Binding a DUF3806 domain with a helical minibinder

A tyrosine on a surface helix, with its broad ring and polar tip, is the landmark of this site on a DUF3806 domain-containing protein from an Alphaproteobacteria bacterium. Every structure and binding outcome described here is predicted by computer, and none is measured.

Target sequence: MQALTKDDLARLETARMVVSDLVRAQLGDAAASSIDLAVLQTLLDRKVPAPDETYKLQCMGIVFGDLLCARTRFEWRIVDDEYGRDPTLVYSGKAFQFNVLTAISKRVENGEDIDLVDMADWALERAEAGAGAEVH

Starting minibinder, 78 residues: NSPLEFEGKSPEEVIRELARRVVAELEEVERRHPGLSKYRLRNIMYNHIFRQLVKAGVPPAQYFDAVQKEAERLLAEQ

Structure prediction before any mutation:
């Protein structure tokens, strides 16, 4: 578990810009300046990004992670192992890790419905229980 | 290597070369870790694509999906 480097922070900022552009195109400037879970849910309900737009779906996961960090004890960290380098949420003082980059893209690619509020509630319940890393 | 490595190349040339590099890296991962699930390999591929795009100095928003599709095409031909 590592802190984010300058390049990691730039990756997150690029993702925020990508999502802001998607929101602006779909819902206008006001929504793009105040993105919340309902805004992200609206995009997903409209199939934006499309299921084959993997990078943009991962960007949605990063902004979802930002919203969790702003409202809860989740914090950004880096998991860097033989499988790659992922920005990951960890819950302060608990063992739980949540890979938000793939949480949305995996489900959309599989044709699954997503409810971001339910996903956030699930993550908080697991984090408070002290569960380890989760992969759905 | 430098941000100018691909100066003067068409987008199609950049995509093809970066996809080749991603496939080579994935083949090495599979060799070192046989039996990885499709899900894990896909996540590893996404990380390698992003790293290659950053090293090449090309915008991920414009290139990521095309590199992924080309890498998947190359893997299917093997």
């Amino acid at each position: 578990m590592q802190a984010l480097t300058k390049d990691d922070l730039a990756r997150l900022e690029t993702a925020r810009m990508v999502v802001s552009d998607l929101v602006r195109a779909q819902l206008g400037d006001a929504a793009a300046s105040s993105i919340d879970l309902a805004v992200l849910q609206t995009l997903l309900d409209r199939k934006v990004p499309a299921p084959d737009e993997t990078y943009k779906l991962q960007c949605m996961g990063i902004v979802f992670g930002d919203l969790l960090c702003a409202r809860t004890r989740f914090e950004w960290r880096i998991v860097d192992d033989e499988y790659g380098r992922d920005p990951t949420l960890v819950y302060s003082g608990k063992a739980f890790q949540f890979n938000v980059l793939t949480a949305i893209s995996k489900r959309v690619e599989n044709g699954e419905d997503i409810d971001l509020v339910d996903m956030a509630d699930w993550a908080l319940e697991r984090a408070e229980a002290g569960a380890g890393a989760e992969v759905h | 290597n430098s941000p100018l490595e691909f100066e003067g190349k068409s987008p199609e040339e950049v995509i093809r070369e970066l996809a080749r590099r991603v496939v080579a890296e994935l083949e090495e991962v599979e060799r070192r870790h046989p039996g990885l699930s499709k899900y894990r390999l896909r996540n590893i591929m996404y990380n390698h694509i992003f790293r290659q795009l950053v090293k090449a100095g090309v915008p991920p928003a414009q290139y990521f999906d095309a590199v992924q599709k080309e890498a998947e095409r190359l893997l299917a031909e093997q």

The starting design has no reliably predicted position on the target. It serves as the first reference, the best design so far, against which each candidate is judged.

The first candidate changes Ala61 to Leu in the binder's third helix, and predicted binding is greatly improved. The binder now takes a definite position, with Leu61 against target Val18, Tyr55 and Lys56. The larger nonpolar side chain probably reaches a surface that a methyl group cannot. This becomes the reference.

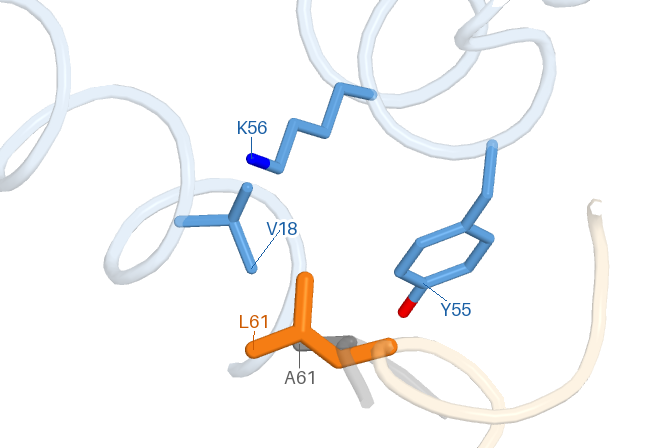
Ala61 to Leu, with the old side chain gray, the new one orange, and target Val18, Tyr55 and Lys56 blue. Dashes in these pictures mark polar contacts in a single prediction; only those that persist from model to model count as bonds in the text.

Changing Tyr46 to Thr and Phe50 to Tyr, both in the binder's second helix, gives a candidate that ranks far better. Tyr46 lies against target Thr54 and hydrogen-bonds to Glu109, whereas the compact threonine bonds to Gln58. The ring at position 50 stays on target Arg11 and now also meets Tyr55. Either change could supply the gain, and both are carried forward.

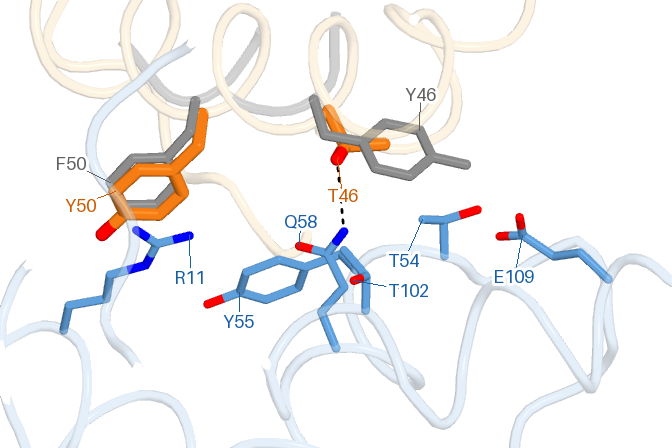
Tyr46 to Thr and Phe50 to Tyr, near target Arg11, Thr54, Tyr55, Gln58 and Glu109.

With Tyr50 to His, the design ranks worse. Histidine still rests on target Arg11 and adds a hydrogen bond to it, but loses Tyr55. The bond apparently does not make up for the smaller ring.

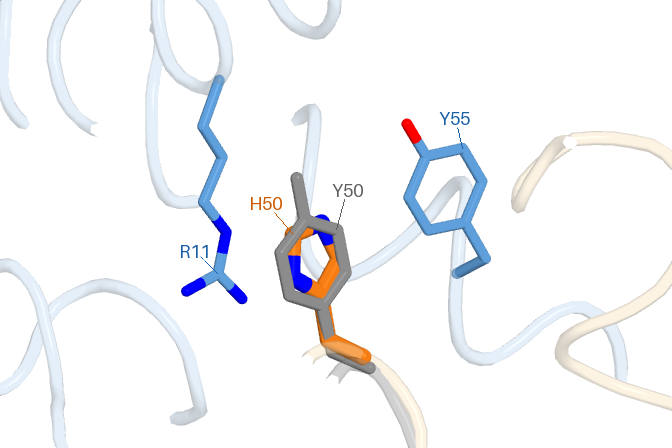
Tyr50 to His, beside target Arg11 and Tyr55.

Phe64 to Val, in the third helix, sharply reduces predicted binding. The phenylalanine covers target Thr54 and Tyr55, and with valine the binder can no longer be placed reliably. A short, branched side chain probably cannot span that surface.

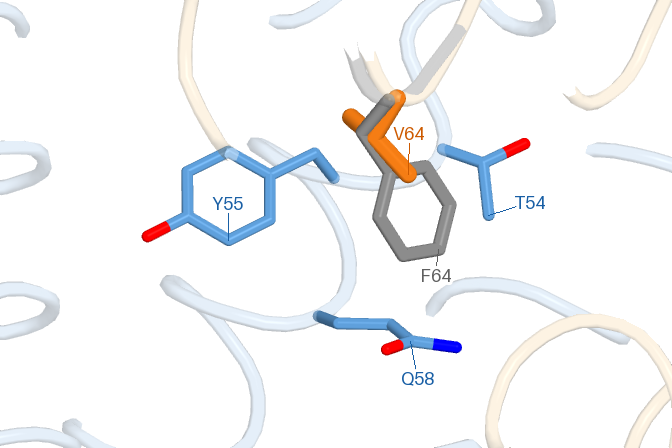
Phe64 to Val, laid onto the reference's pose, with target Thr54, Tyr55 and Gln58.

Combining Tyr50 to Asp with Asp65 to Phe makes a far poorer predicted binder, with no dependable docking. The ring against target Arg11 and Tyr55 is gone, as is the third-helix carboxylate that touches target Glu53 and hydrogen-bonds to the backbone of Thr54 and Tyr55. This candidate cannot separate the two losses.

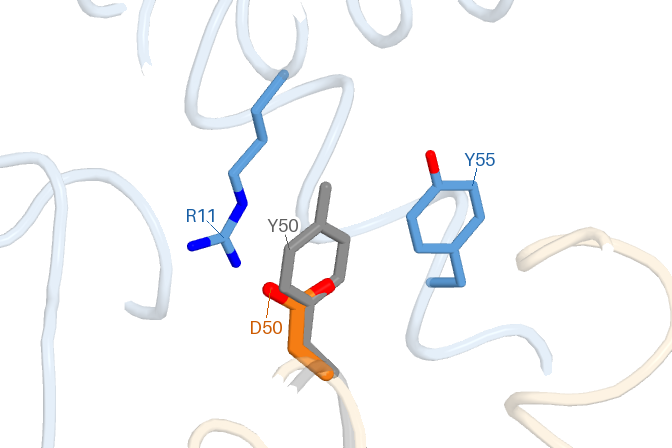
Tyr50 to Asp, laid onto the reference's pose, with target Arg11 and Tyr55.

Asn43 to Ala, in the second helix, leaves the design much less likely to bind, by the model. Asparagine sits against target Thr102, and with alanine the whole arrangement becomes uncertain. That modest contact hardly explains so large an effect.

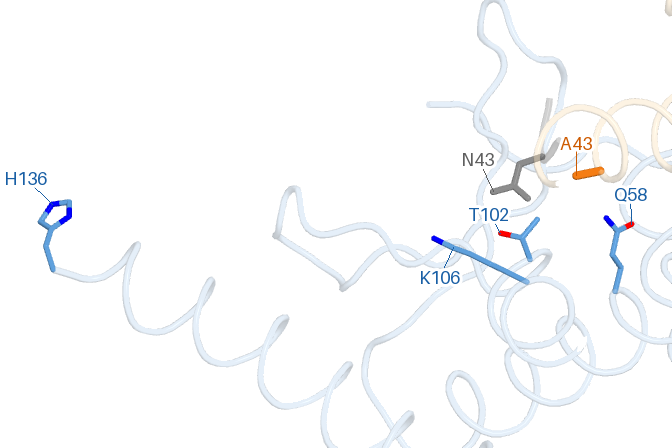
Asn43 to Ala, near target Gln58, Thr102, Lys106 and His136.

Asn43 to Met also ranks far worse. Methionine keeps the contact with target Thr102, so the contacts offer no explanation. Taken with alanine, it suggests that polarity matters here.

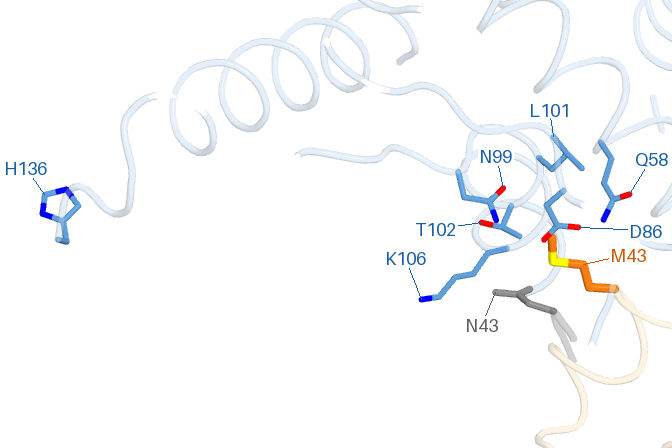
Asn43 to Met, among target Gln58, Asp86, Asn99, Thr102 and Lys106.

In a binder loop, Leu36 to Trp greatly reduces predicted binding. Leucine leans on target Tyr83, and tryptophan reaches Glu82 as well. However, binder His33 loses both of these residues, and binder Asn43 parts from target Thr102. The bulky indole seems to gain its contact by displacing others.

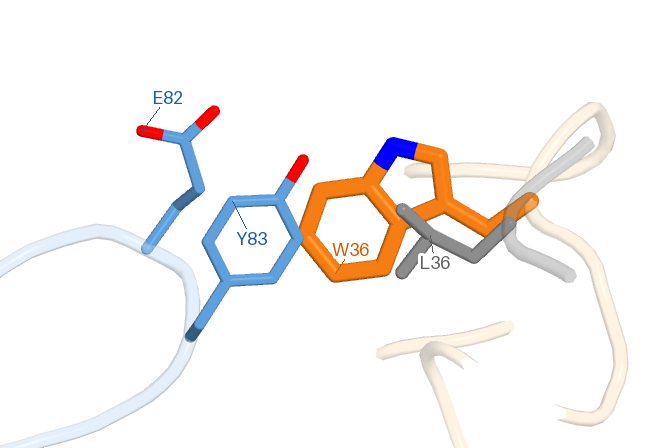
Leu36 to Trp, beside target Glu82 and Tyr83.

The candidate with Leu61 to Arg ranks far worse. Arginine leaves the patch of target Val18, Tyr55 and Lys56 to touch Met17 and form a salt bridge with Asp21, and the binder shifts. Its Tyr39 meets target Thr102 and its Asn43 bonds to target Gln58 and Asp86, but its Asn47 loses target Arg85 and its Tyr50 loses target Tyr55. The new pairings appear to be a poor exchange for leucine's nonpolar fit.

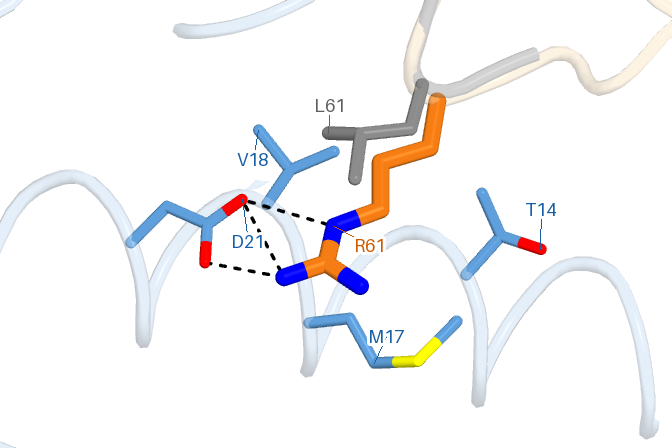
Leu61 to Arg, with the old binder laid onto the new pose, near target Thr14, Met17, Val18 and Asp21.

His33 to Asn together with Tyr50 to Phe yields a much poorer predicted binder, whose placement is unresolved. One change removes the loop imidazole that rests on target Glu82 and Tyr83. The other removes the hydroxyl from the ring beside target Arg11 and Tyr55. Either or both may be responsible.

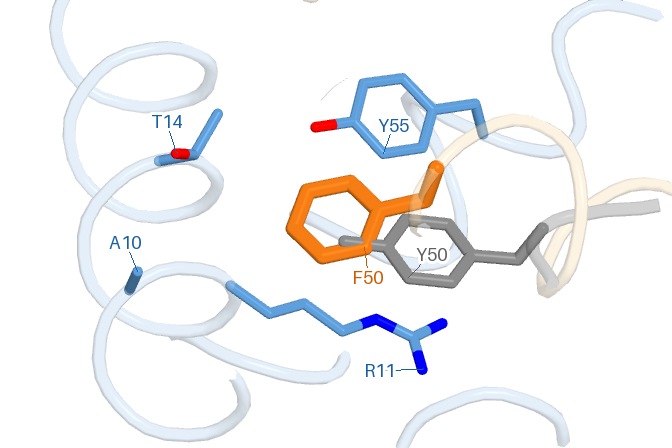
Tyr50 to Phe, near target Ala10, Arg11, Thr14 and Tyr55.

Asp65 to Phe on its own ranks far worse, and no trustworthy complex emerges. A phenyl ring cannot replace aspartate's hydrogen bonds to the backbone of target Thr54 and Tyr55. This change could therefore account for the earlier result with Asp50, whose own effect remains unknown.

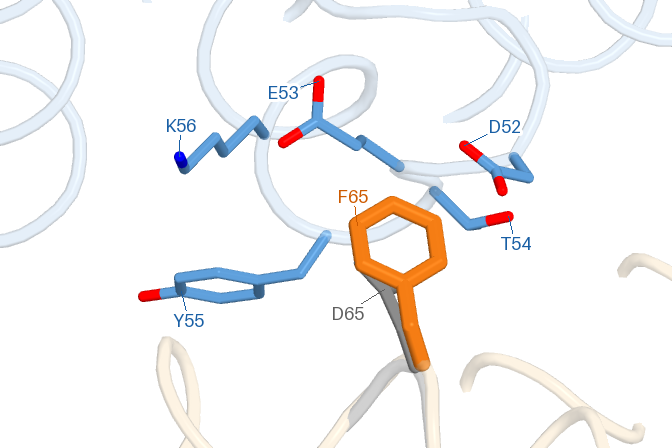
Asp65 to Phe, laid onto the reference's pose, with target Asp52 through Lys56.

With Pro60 to Lys and Gln68 to Pro, both in the third helix, predicted binding falls steeply and the binder's position is in doubt. In the reference, Pro60 touches target Tyr55, and Gln68 lies against target Thr54 and hydrogen-bonds to it. Proline at 68 lacks the side-chain amide and may distort the helix, though the lysine could contribute too.

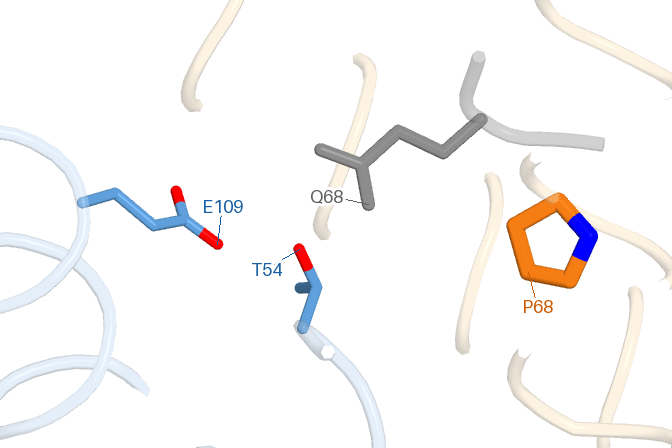
Gln68 to Pro, near target Thr54 and Glu109.

Phe64 to Trp makes the design far less likely to bind, by the model, and leaves it without a clear binding mode. Tryptophan is still aromatic, but may be too large for the space phenylalanine occupies over target Thr54 and Tyr55.

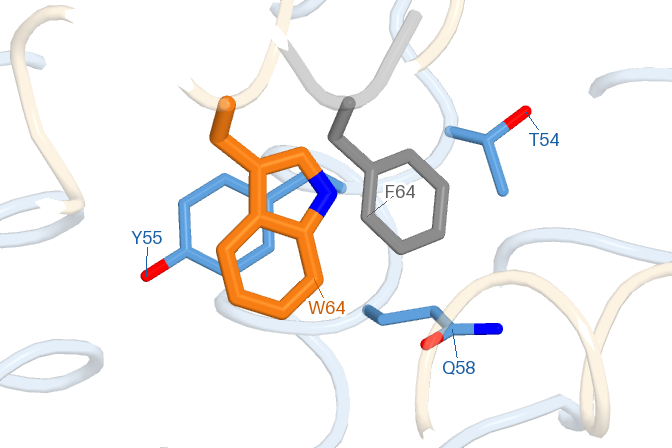
Phe64 to Trp, beside target Thr54, Tyr55 and Gln58.

Phe64 to Leu likewise ranks far worse, again without a reliable placement. Since smaller aliphatic groups and a larger aromatic one all fare badly, the surface at target Thr54 and Tyr55 seems to select the size and flatness of a phenyl ring.

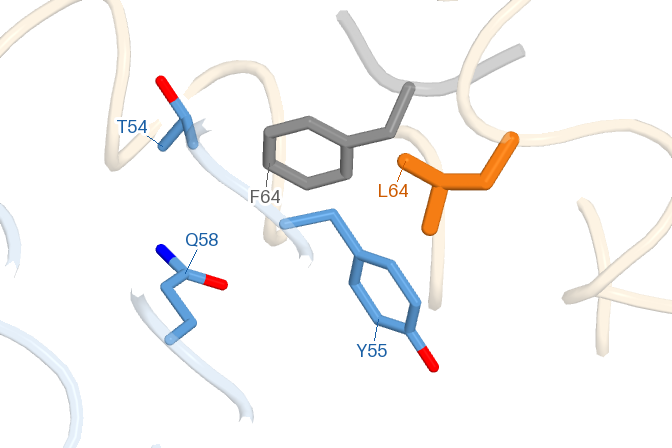
Phe64 to Leu, beside target Thr54, Tyr55 and Gln58.

Asn47 to Ser, in the second helix, greatly improves predicted binding. Asparagine presses against target Gly84 and Arg85 and hydrogen-bonds to the Arg85 backbone and to Asp86. Serine keeps these bonds without the packing. Binder His48 gains a hydrogen bond to the backbone of target Tyr83, while binder Tyr50 gives up target Tyr55. The shorter side chain may let the helix settle more closely against this target loop. This candidate becomes the reference.

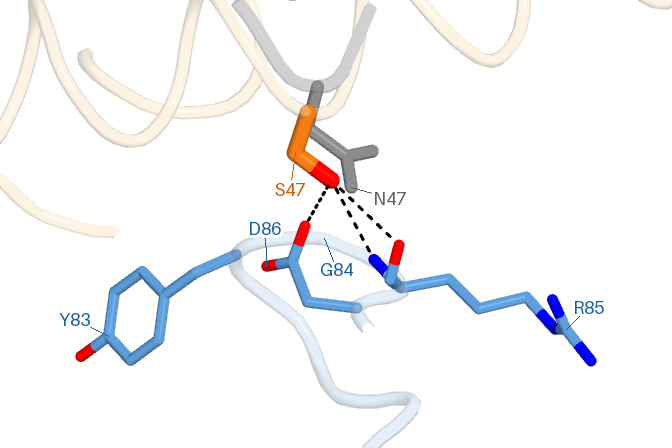
Asn47 to Ser, with target Tyr83, Gly84, Arg85 and Asp86.

Asp65 to Asn gives a poorer predicted binder. The contact with target Glu53 and the bonds to the Thr54 and Tyr55 backbone all persist. The difference may lie in charge, since a carboxylate generally accepts hydrogen bonds from backbone NH groups more strongly than an amide does.

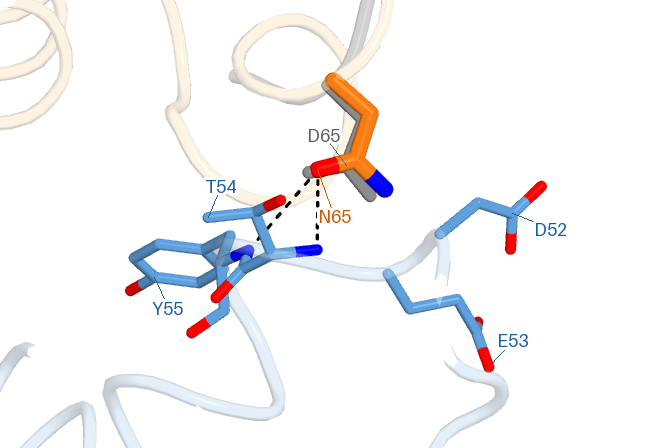
Asp65 to Asn, with target Asp52, Glu53, Thr54 and Tyr55.

After Asn43 to Ser, predicted binding is essentially unchanged, and the reference keeps asparagine. Serine only grazes target Asn99 and Thr102, so close packing there seems dispensable. A preference for small polar groups would fit all the variants at this position, although alanine and methionine are judged against an earlier reference.

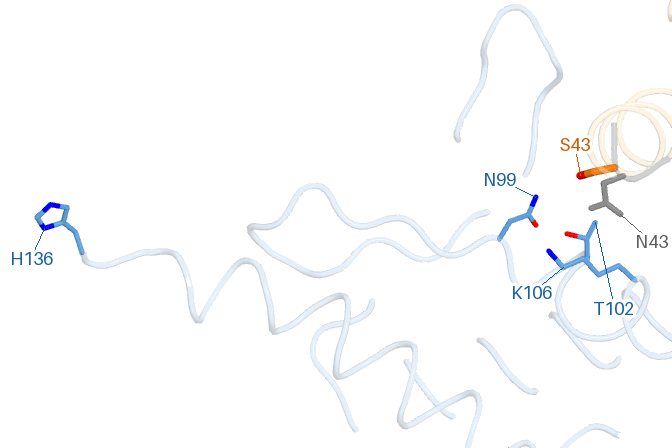
Asn43 to Ser, near target Asn99, Thr102, Lys106 and His136.

Pairing Ile44 to Tyr with Tyr50 to Glu, in the second helix, ranks far worse. Position 44 stays against target Tyr83, Glu50 adds a salt bridge to its contact with target Arg11, and binder Arg51 reaches target Arg85. Binder Ser47, however, loses its bond to the Arg85 backbone. That loss, or the missing ring at 50, may outweigh the gains, but neither change is isolated.

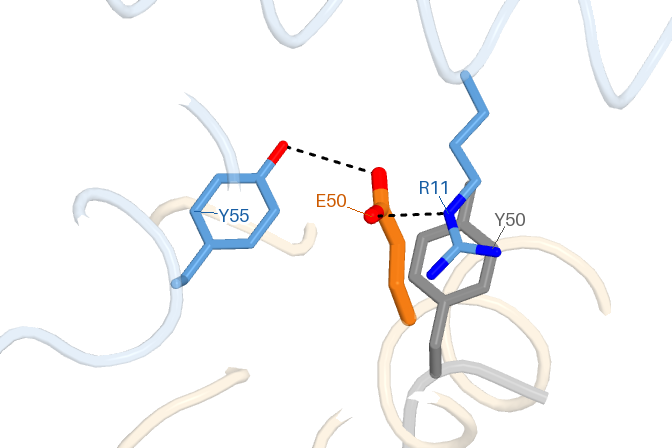
Tyr50 to Glu, beside target Arg11 and Tyr55.

The best design overall carries Ala61 to Leu, Tyr46 to Thr, Phe50 to Tyr and Asn47 to Ser. It ranks far better than the start, and its interface is predicted with confidence.

Final sequence: NSPLEFEGKSPEEVIRELARRVVAELEEVERRHPGLSKYRLRNIMTSHIYRQLVKAGVPPLQYFDAVQKEAERLLAEQ

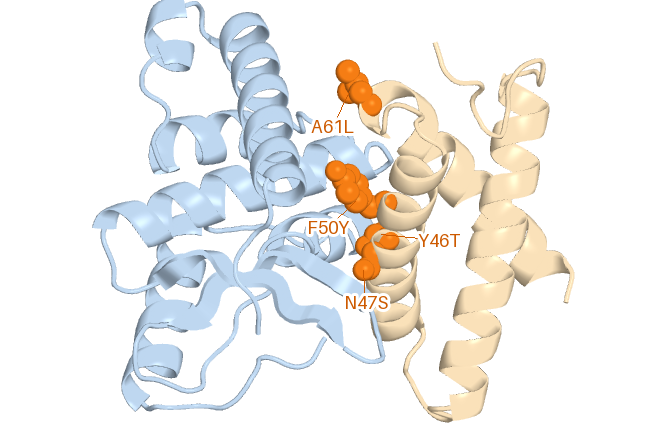
The whole final complex, with the target pale blue, the binder pale orange, and side chains that differ from the start as orange spheres.

The predictions favor a binder that holds two regions of this target. Around target Thr54 and Tyr55, the third helix does best with a nonpolar leucine at 61, a phenyl ring at 64 and a backbone-binding carboxylate at 65, flanked by Pro60 and Gln68. Along the target stretch from Glu82 to Asp86, the model prefers a small hydrogen-bonding serine at binder position 47, with binder His33, Leu36, Ile44 and His48 gathered around target Tyr83. Elsewhere it favors a small polar residue at 43, and Thr46 and Tyr50, introduced as a pair, facing target Gln58 and Arg11.

The predictions argue against extra bulk at binder position 36, nonpolar groups at 43, histidine at 50, arginine at 61, a resized side chain at 64 and loss of the charge at 65. They also give no reason to chase a new salt bridge at the cost of existing packing and backbone hydrogen bonds.